The target was a HIRAN domain-containing protein from Actinomycetes, possibly just one domain of it: MGEANAYVRFQGTVRSPRGHFPGVFALVNNLAREGKLTAEQERFRRAGNDWYDAAYTDPSTVDPSVYDDRVNPGAVAWFKPTAVGLIARVGGYLEILAAHGVDCRLLRSADPGRVVYEDAHQVVVVPYERLAHLRL

The starting binder was a nanobody: QVQLVESGGGLVQVGGSLRLSCVVSGSVSIYATMGWYRQAPGKRREMVADILSDGSANYAGSVKGRFTISRDNAKKTSYLQMNNVKPEDTGVYYCRLLGLYEYWGQGTQVTVSS

Predicted complex (target, then binder):
């Protein structure tokens, strides 16, 4: 019953130079690249990133073209609603973003775009806004 | 020092209701995920429900439609409303706080009797 509701994505409110809204992980990693994280936040980020790398699949290791803008323009990943453990651990990342005044929103959608990759925990989609000009 | 204190456990009849509370003391972020887990004898601890800071909740399939998680960020408290309880709901219920650190409560016993 709950699985039928919605996919989940956490993303920023400011478009990147490539025109996408970056996901929660990209936002925190960017703060790290800018040298803004405290030692505590950086320790959490490294351990959290390692945990996610072990917990579910990076889609690009299965399909090397999945995030290629020429093939799948604007492709982004959404958690399945059943991926509750993956979703729960986002809280620490949100804590970091809030401490730095970076907005991050939870989106829920039953149909977030054209699915180009799927596994047990996630889908990667091309957002419908990127496909709108192809509808004739 | 962060402490999680559960309350509201006890004996409840099949089909009855029970409300658990978890109060967090100490300095913690409202952005940490609050959750409830349970463990029956001889089984692994399992997720029951999670709630994010904005009130967005997720549930284990076995409790969906019967249990409701909520949180009060100002009081640093989460609640688990257990309705239409079944014998399989018997176990120790643990509060979890997951942010930069992971914290667990001591647990509160819930026993469902016929």
């Amino acid at each position: 019953m709950g699985e039928a509701n919605a996919y989940v994505r956490f993303q920023g409110t400011v478009r990147s130079p490539r025109g996408h809204f970056p996901g929660v992980f990209a936002l925190v990693n960017n703060l790290a690249r800018e040298g803004k994280l405290t030692a505590e936040q950086e320790r959490f980020r490294r351990a959290g990133n390692d945990w996610y790398d072990a917990a579910y699949t990076d889609p690009s290791t299965v399909d090397p073209s999945v995030y290629d803008d020429r093939v799948n323009p604007g492709a982004v990943a959404w958690f399945k609603p059943t991926a509750v453990g993956l979703i729960a651990r986002v809280g620490g990342y949100l804590e970091i973003l809030a401490a730095h005044g970076v907005d991050c929103r939870l989106l829920r959608s039953a149909d977030p775009g054209r699915v180009v990759y799927e596994d047990a925990h996630q889908v990667v989609v091309v957002p419908y806004e990127r496909l709108a000009h192809l509808r004739l | 020092q962060v402490q999680l204190v559960e309350s509201g456990g006890g004996l409840v009849q099949v089909g009855g209701s029970l409300r658990l509370s978890c109060v967090v003391s100490g300095s913690v972020s409202i952005y940490a995920t609050m959750g409830w887990y349970r463990q029956a004898p001889g089984k692994r601890r399992e997720m029951v429900a999670d709630i994010l800071s904005d009130g967005s909740a997720n549930y284990a399939g076995s409790v969906k439609g019967r249990f409701t998680i909520s949180r009060d960020n100002a009081k640093k408290t989460s609640y688990l409303q257990m309705n239409n309880v079944k014998p399989e709901d018997t176990g120790v219920y643990y509060c979890r706080l997951l942010g930069l650190y992971e914290y667990w409560g001591q647990g509160t016993q819930v026993t469902v009797s016929s």

The site lay mainly on target helices bearing Glu40, Phe44 and the stretch from Val84 to Ala98, with strand residues such as Phe10 and Arg108 alongside. All three of the binder's variable loops, CDR1 to CDR3, reached it. Numbering is sequential along each chain, without an antibody scheme. Every structure, and every verdict on binding, came from computation rather than measurement.

## Trial 1: position 50

With p.Asp50Ile, predicted affinity rose sharply over the starting design. In CDR2, Asp50 had only grazed the target's Val84 and Ala88, whereas isoleucine settled against both and Ile87. Replacing a charge with hydrocarbon probably suited this nonpolar patch. The binder's Asn58 also gained a hydrogen bond to the backbone of target Pro81. The edit was kept.

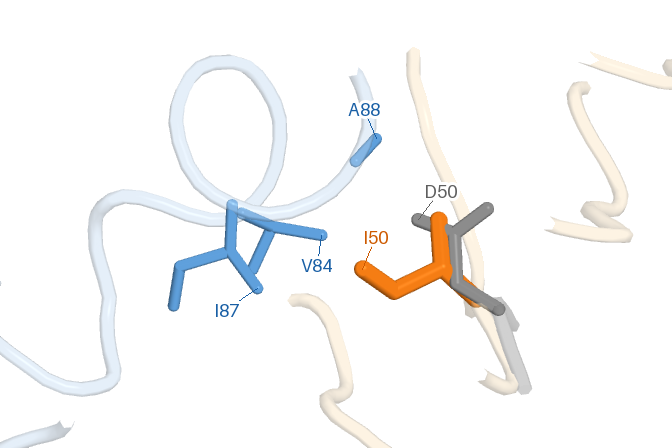
The p.Asp50Ile edit beside target Val84, Ile87 and Ala88, with the old side chain gray, the new one orange and target residues blue. Dashes in these pictures mark polar contacts in a single prediction; some don't hold up in repeat predictions, and the text doesn't count them.

## Trial 2: position 33

The binder with p.Thr33Tyr was expected to bind far less avidly than the best design so far. Thr33, in CDR1, had hydrogen-bonded to the backbone of target Ala88. Tyrosine reached further, to Ile87, Gly91 and Leu94, but gave up that bond, and the wider contact apparently could not compensate.

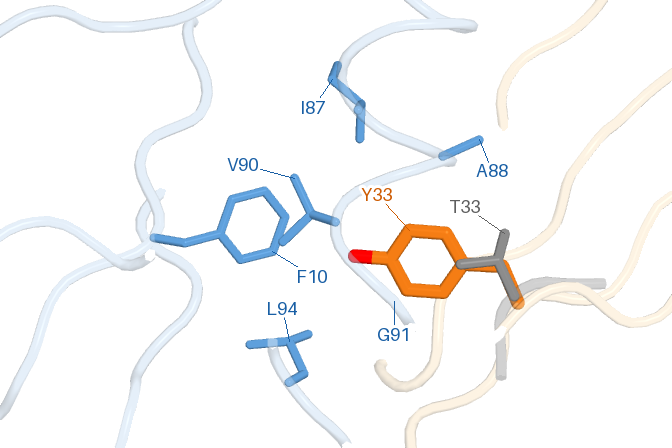
The p.Thr33Tyr edit near target Ile87, Ala88, Gly91 and Leu94.

## Trial 3: position 100

For p.Leu100Ile, modelled binding was much weaker. Leu100, in CDR3, had nestled among the target's Glu40, Phe44, Glu95 and Ile96, its backbone hydrogen-bonded to Glu95. The variant could not be placed reliably. Isoleucine branches closer to the backbone, which may have fitted this pocket poorly.

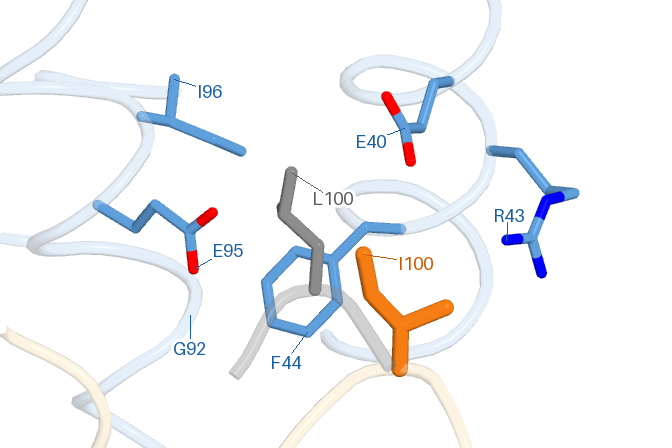
The p.Leu100Ile variant overlaid on the earlier pose, near target Phe44, Glu95 and Ile96.

## Trial 4: positions 29 and 54

Together, p.Ser29Arg + p.Asp54Trp diminished predicted binding. In CDR1, arginine touched target Glu95 as serine had. In CDR2, Asp54 had skimmed target Leu106, while tryptophan spread over Leu94, Cys104, Arg105 and Leu106. The added contact did not explain the loss, and neither edit could be singled out.

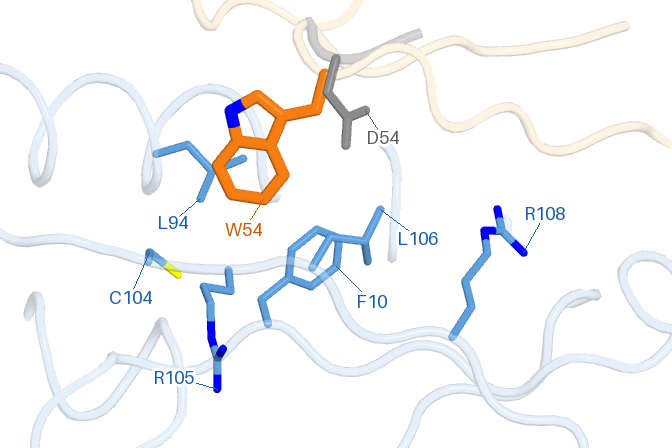
The p.Asp54Trp edit near target Leu94, Cys104, Arg105 and Leu106.

## Trial 5: position 100

Predicted affinity for p.Leu100Met stayed about the same. Methionine preserved leucine's contacts and backbone hydrogen bond, and also reached target Gln41. Its flexible chain probably adapted to the pocket, but with no clear advantage, leucine stayed.

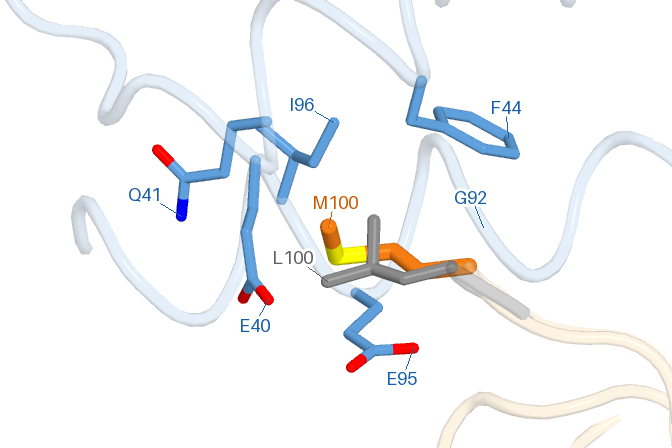
The p.Leu100Met edit among target Glu40, Gln41, Phe44, Glu95 and Ile96.

## Trial 6: position 31

The binder with p.Tyr31Leu was expected to bind about as avidly as the best design so far. Tyr31, in CDR1, had rested on the target's Leu94, Glu95 and Ala98, and leucine retained the first two. An aromatic ring therefore seemed dispensable, though tyrosine remained.

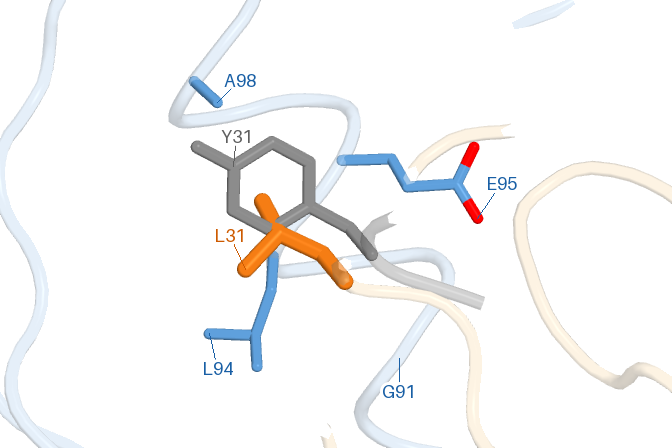
The p.Tyr31Leu edit beside target Leu94, Glu95 and Ala98.

## Trial 7: position 29

For p.Ser29Gly, predicted binding was far weaker. Serine had leaned on target Glu95, which glycine scarcely reached. That small loss hardly accounted for so large a drop, although glycine's backbone freedom may also have loosened CDR1.

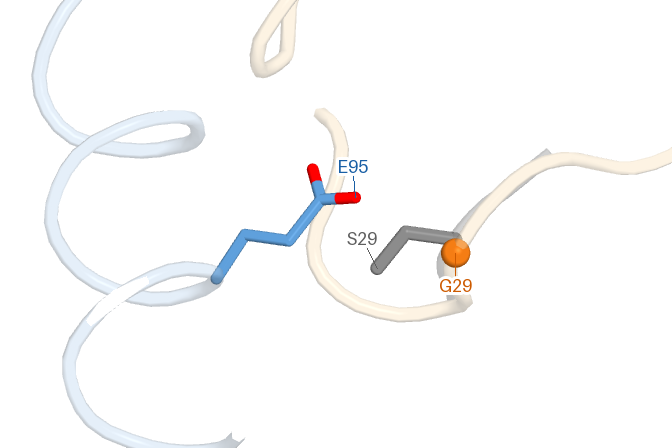
The p.Ser29Gly edit next to target Glu95.

## Trial 8: position 100

The edit p.Leu100Ala greatly diminished modelled binding. Alanine kept the backbone hydrogen bond to target Glu95 but lost all of leucine's packing, and the binder's Tyr101 no longer rested against target Glu40. The pocket appeared to need filling as well as hydrogen bonding.

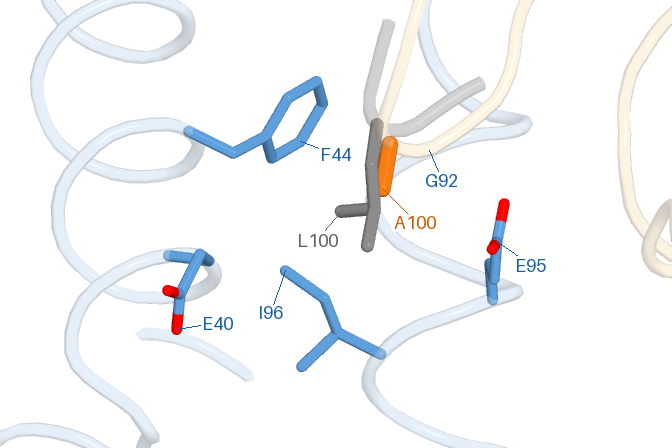
The p.Leu100Ala edit facing target Glu40, Phe44, Glu95 and Ile96.

## Trial 9: positions 33 and 98

Predicted affinity for p.Thr33Leu + p.Leu98Glu fell steeply. Leu33 touched the target's Ala88 and Gly91 but, like tyrosine earlier, lacked threonine's hydrogen bond. In CDR3, Glu98 still met Ala88, putting a charge where leucine had offered hydrocarbon. Either change could have been costly.

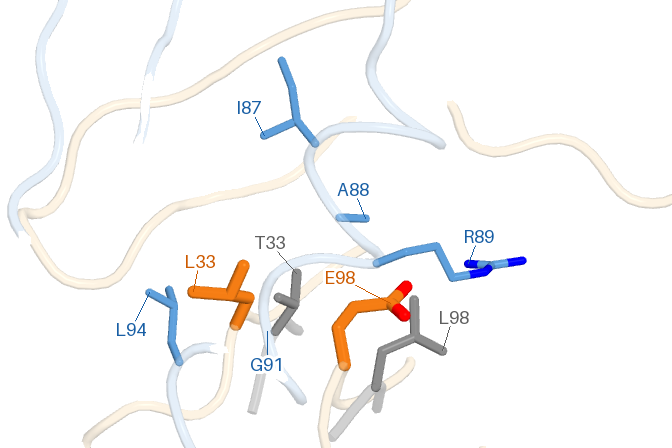
The p.Thr33Leu + p.Leu98Glu edits around target Ala88, Arg89 and Gly91.

## Trial 10: position 58

The binder with p.Asn58Tyr was expected to bind far more avidly than the best design so far. Asn58, in CDR2, had touched target Val84 and hydrogen-bonded to the backbone of Pro81. Tyrosine surrendered that bond but covered Val8, Val84 and Ile87, and the binder's Leu52 now met Ile87 too. Burying more nonpolar surface probably outweighed the lost bond. The edit joined Ile50.

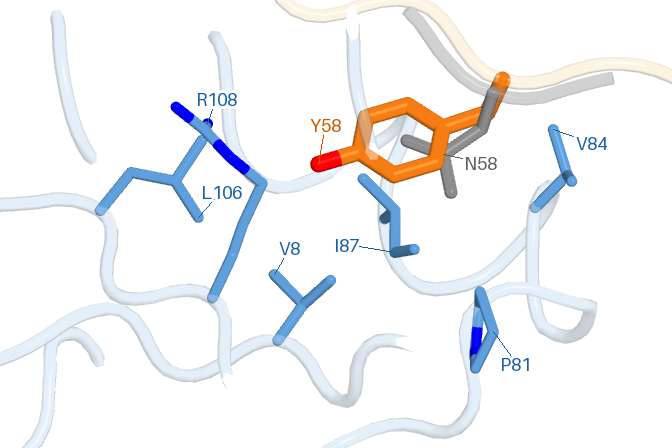
The p.Asn58Tyr edit near target Val8, Pro81, Val84 and Ile87.

## Trial 11: positions 31 and 56

For p.Tyr31Phe + p.Ser56Arg, modelled binding was much weaker. Phe31 merely brushed target Glu95, losing tyrosine's hold on Leu94 and Ala98. In CDR2, where serine had made only glancing contact, Arg56 lay against target Leu106 and brought its positive charge near Arg108. Lost packing and repulsion were both plausible causes.

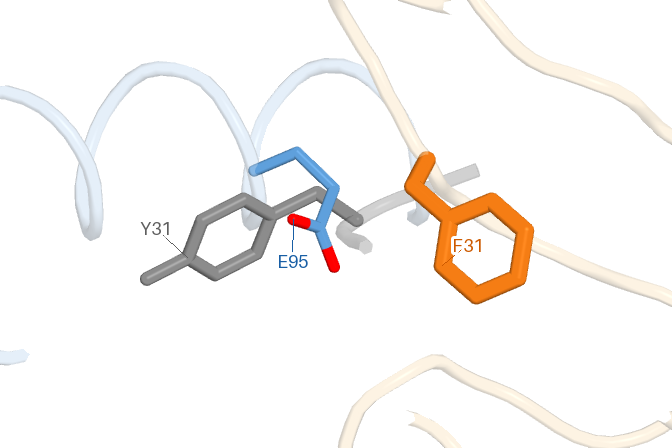
The p.Tyr31Phe edit near target Glu95, with the old binder overlaid on the new pose.

## Trial 12: position 100

Tried with Tyr58 now present, p.Leu100Met left predicted binding essentially unaffected. Methionine added the target's Glu40, Gln41 and Gly92 to leucine's contacts in this design and retained the backbone hydrogen bond. The extra reach brought no evident benefit, so leucine stayed.

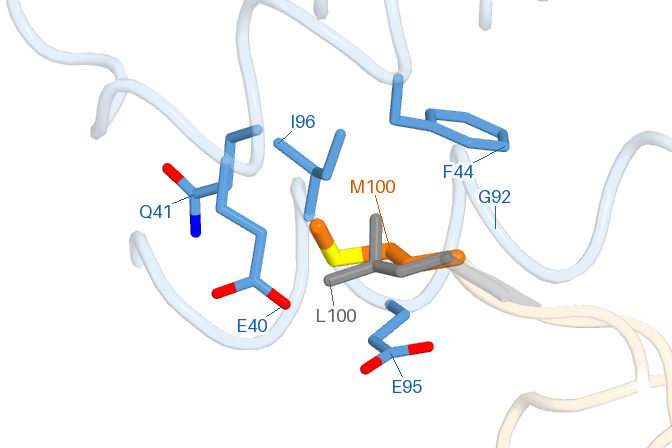
The p.Leu100Met edit among target Glu40, Gln41, Phe44, Gly92, Glu95 and Ile96.

## Trial 13: positions 29 and 31

Predicted affinity for p.Ser29Lys + p.Tyr31Phe dropped sharply. Lysine kept serine's contact with target Glu95, but phenylalanine lost tyrosine's with Leu94. A new salt bridge from binder Glu102 to target Arg89 did not rescue the design. Both Phe31 variants had lost Leu94, which tyrosine and leucine touched, though phenylalanine was never tested alone.

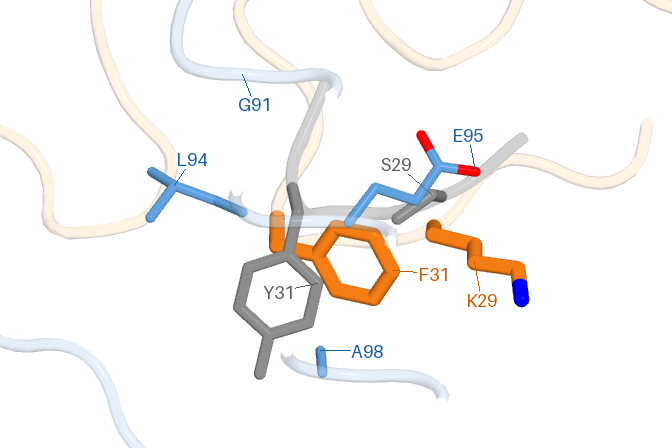
The p.Ser29Lys + p.Tyr31Phe edits beside target Leu94, Glu95 and Ala98.

## Trial 14: position 58

The binder with p.Tyr58Val was expected to bind less avidly than the best design so far. Valine reached only target Val84, abandoning Val8 and Ile87, while binder Ile50 slipped away from Val84. This position seemed to need size as well as nonpolar character.

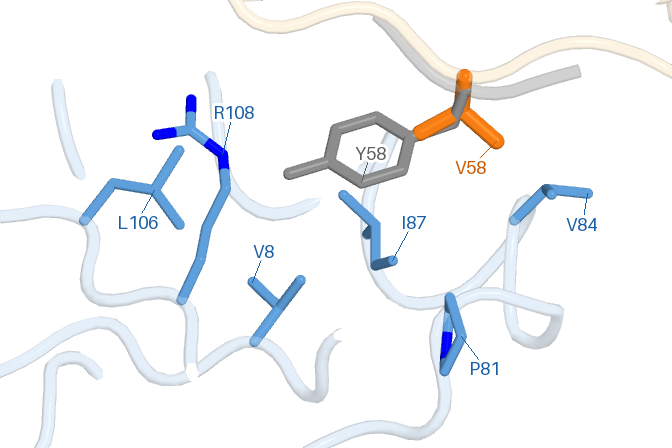
The p.Tyr58Val edit near target Val8, Val84 and Ile87.

## Trial 15: positions 98 and 100

For p.Leu98Phe + p.Leu100Met, modelled binding was far weaker. Phe98 met the target's Ala88 and Arg89 just as leucine had, and Met100 occupied its usual pocket. Since methionine alone had been neutral, suspicion fell on the bulkier ring at 98, although the contacts revealed no reason.

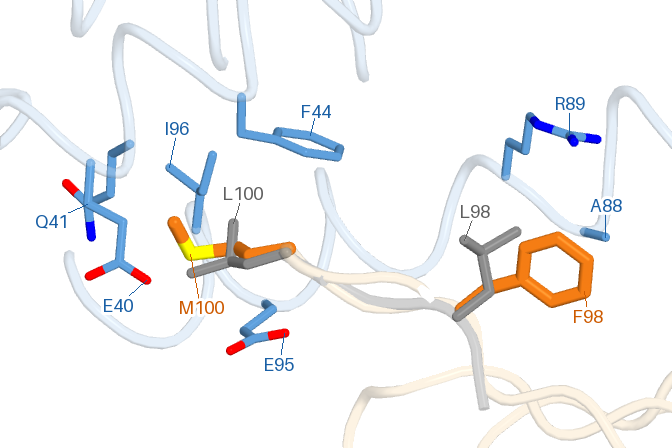
The p.Leu98Phe + p.Leu100Met edits near target Phe44, Ala88, Arg89 and Ile96.

## Trial 16: positions 58 and 100

The pair p.Tyr58Trp + p.Leu100Met enhanced predicted binding. Tryptophan kept tyrosine's contacts with target Val84 and Ile87 and exchanged Val8 for Glu3, while binder Ile50 and Leu52 lost touch with Ile87. Met100 made the same contacts as in trial 12. Its neutrality there suggested that the larger ring supplied the gain, though tryptophan was not tried alone. Both edits were carried forward.

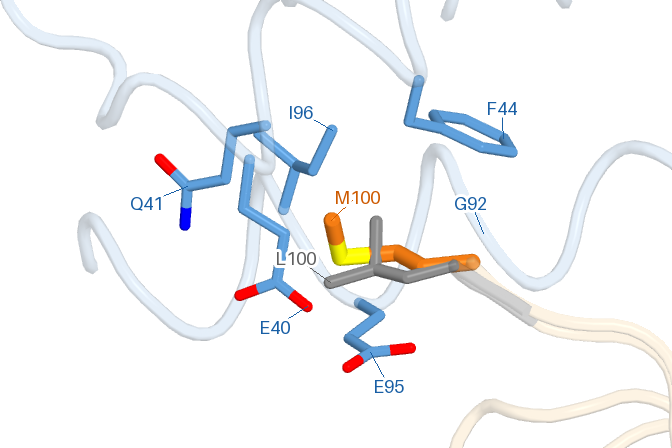
The p.Leu100Met edit among target Glu40, Gln41, Phe44, Gly92, Glu95 and Ile96.

## Trial 17: positions 50 and 100

Predicted affinity for p.Ile50Val + p.Met100His fell greatly, and no trustworthy model of the complex emerged. Valine shortened the side chain that had covered target Val84 and Ala88, while histidine brought a rigid, polar ring to the position facing Phe44 and Ile96. Their effects could not be separated.

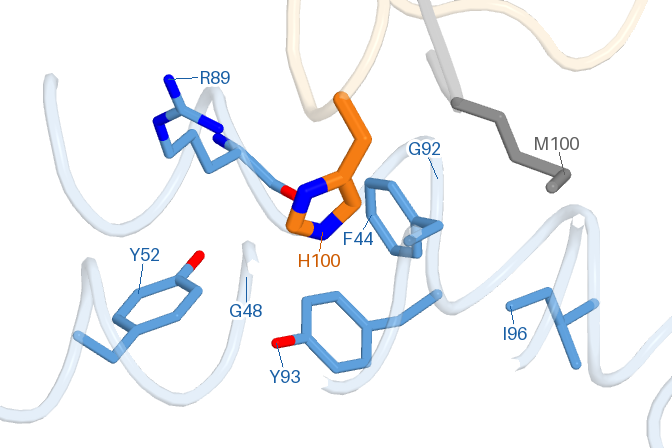
The p.Met100His edit with the variant overlaid on the earlier pose, near target Phe44, Gly92 and Ile96.

## The overall best design

The best design came from trial 16 and differed from the start by p.Asp50Ile + p.Asn58Trp + p.Leu100Met. It had a confidently modelled interface and was predicted to bind far more strongly than the original.

Its sequence was: QVQLVESGGGLVQVGGSLRLSCVVSGSVSIYATMGWYRQAPGKRREMVAIILSDGSAWYAGSVKGRFTISRDNAKKTSYLQMNNVKPEDTGVYYCRLLGMYEYWGQGTQVTVSS

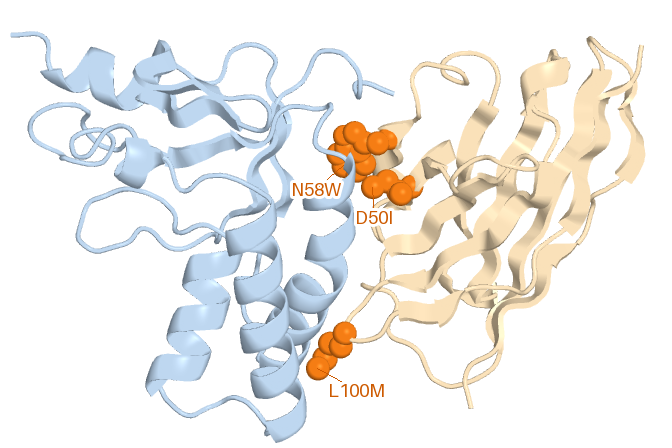
The whole final complex, with the target pale blue, the binder pale orange and side chains differing from the start as orange spheres.

## What the predictions favored

The predictions favored covering the target's nonpolar patch at Val84, Ile87 and Ala88 from CDR2, with isoleucine at binder position 50 and a large aromatic residue at 58. Aspartate at 50, and asparagine or valine at 58, served less well.

The pocket by target Phe44 and Ile96 called for leucine or methionine at binder position 100, with a backbone hydrogen bond to target Glu95. Alanine and isoleucine were disfavored there. Next door, binder Tyr101, never edited, hydrogen-bonded to target Glu40.

In CDR1, the models favored keeping Thr33 for its bond to the backbone of target Ala88, serine rather than glycine at 29, and tyrosine or leucine at 31 to reach target Leu94. Paired edits argued, less firmly, for retaining binder Leu98 and avoiding a positive charge near target Arg108. Extra contact alone was a poor guide, and the predicted gains clustered where hydrophobic side chains covered the patch around target Val84.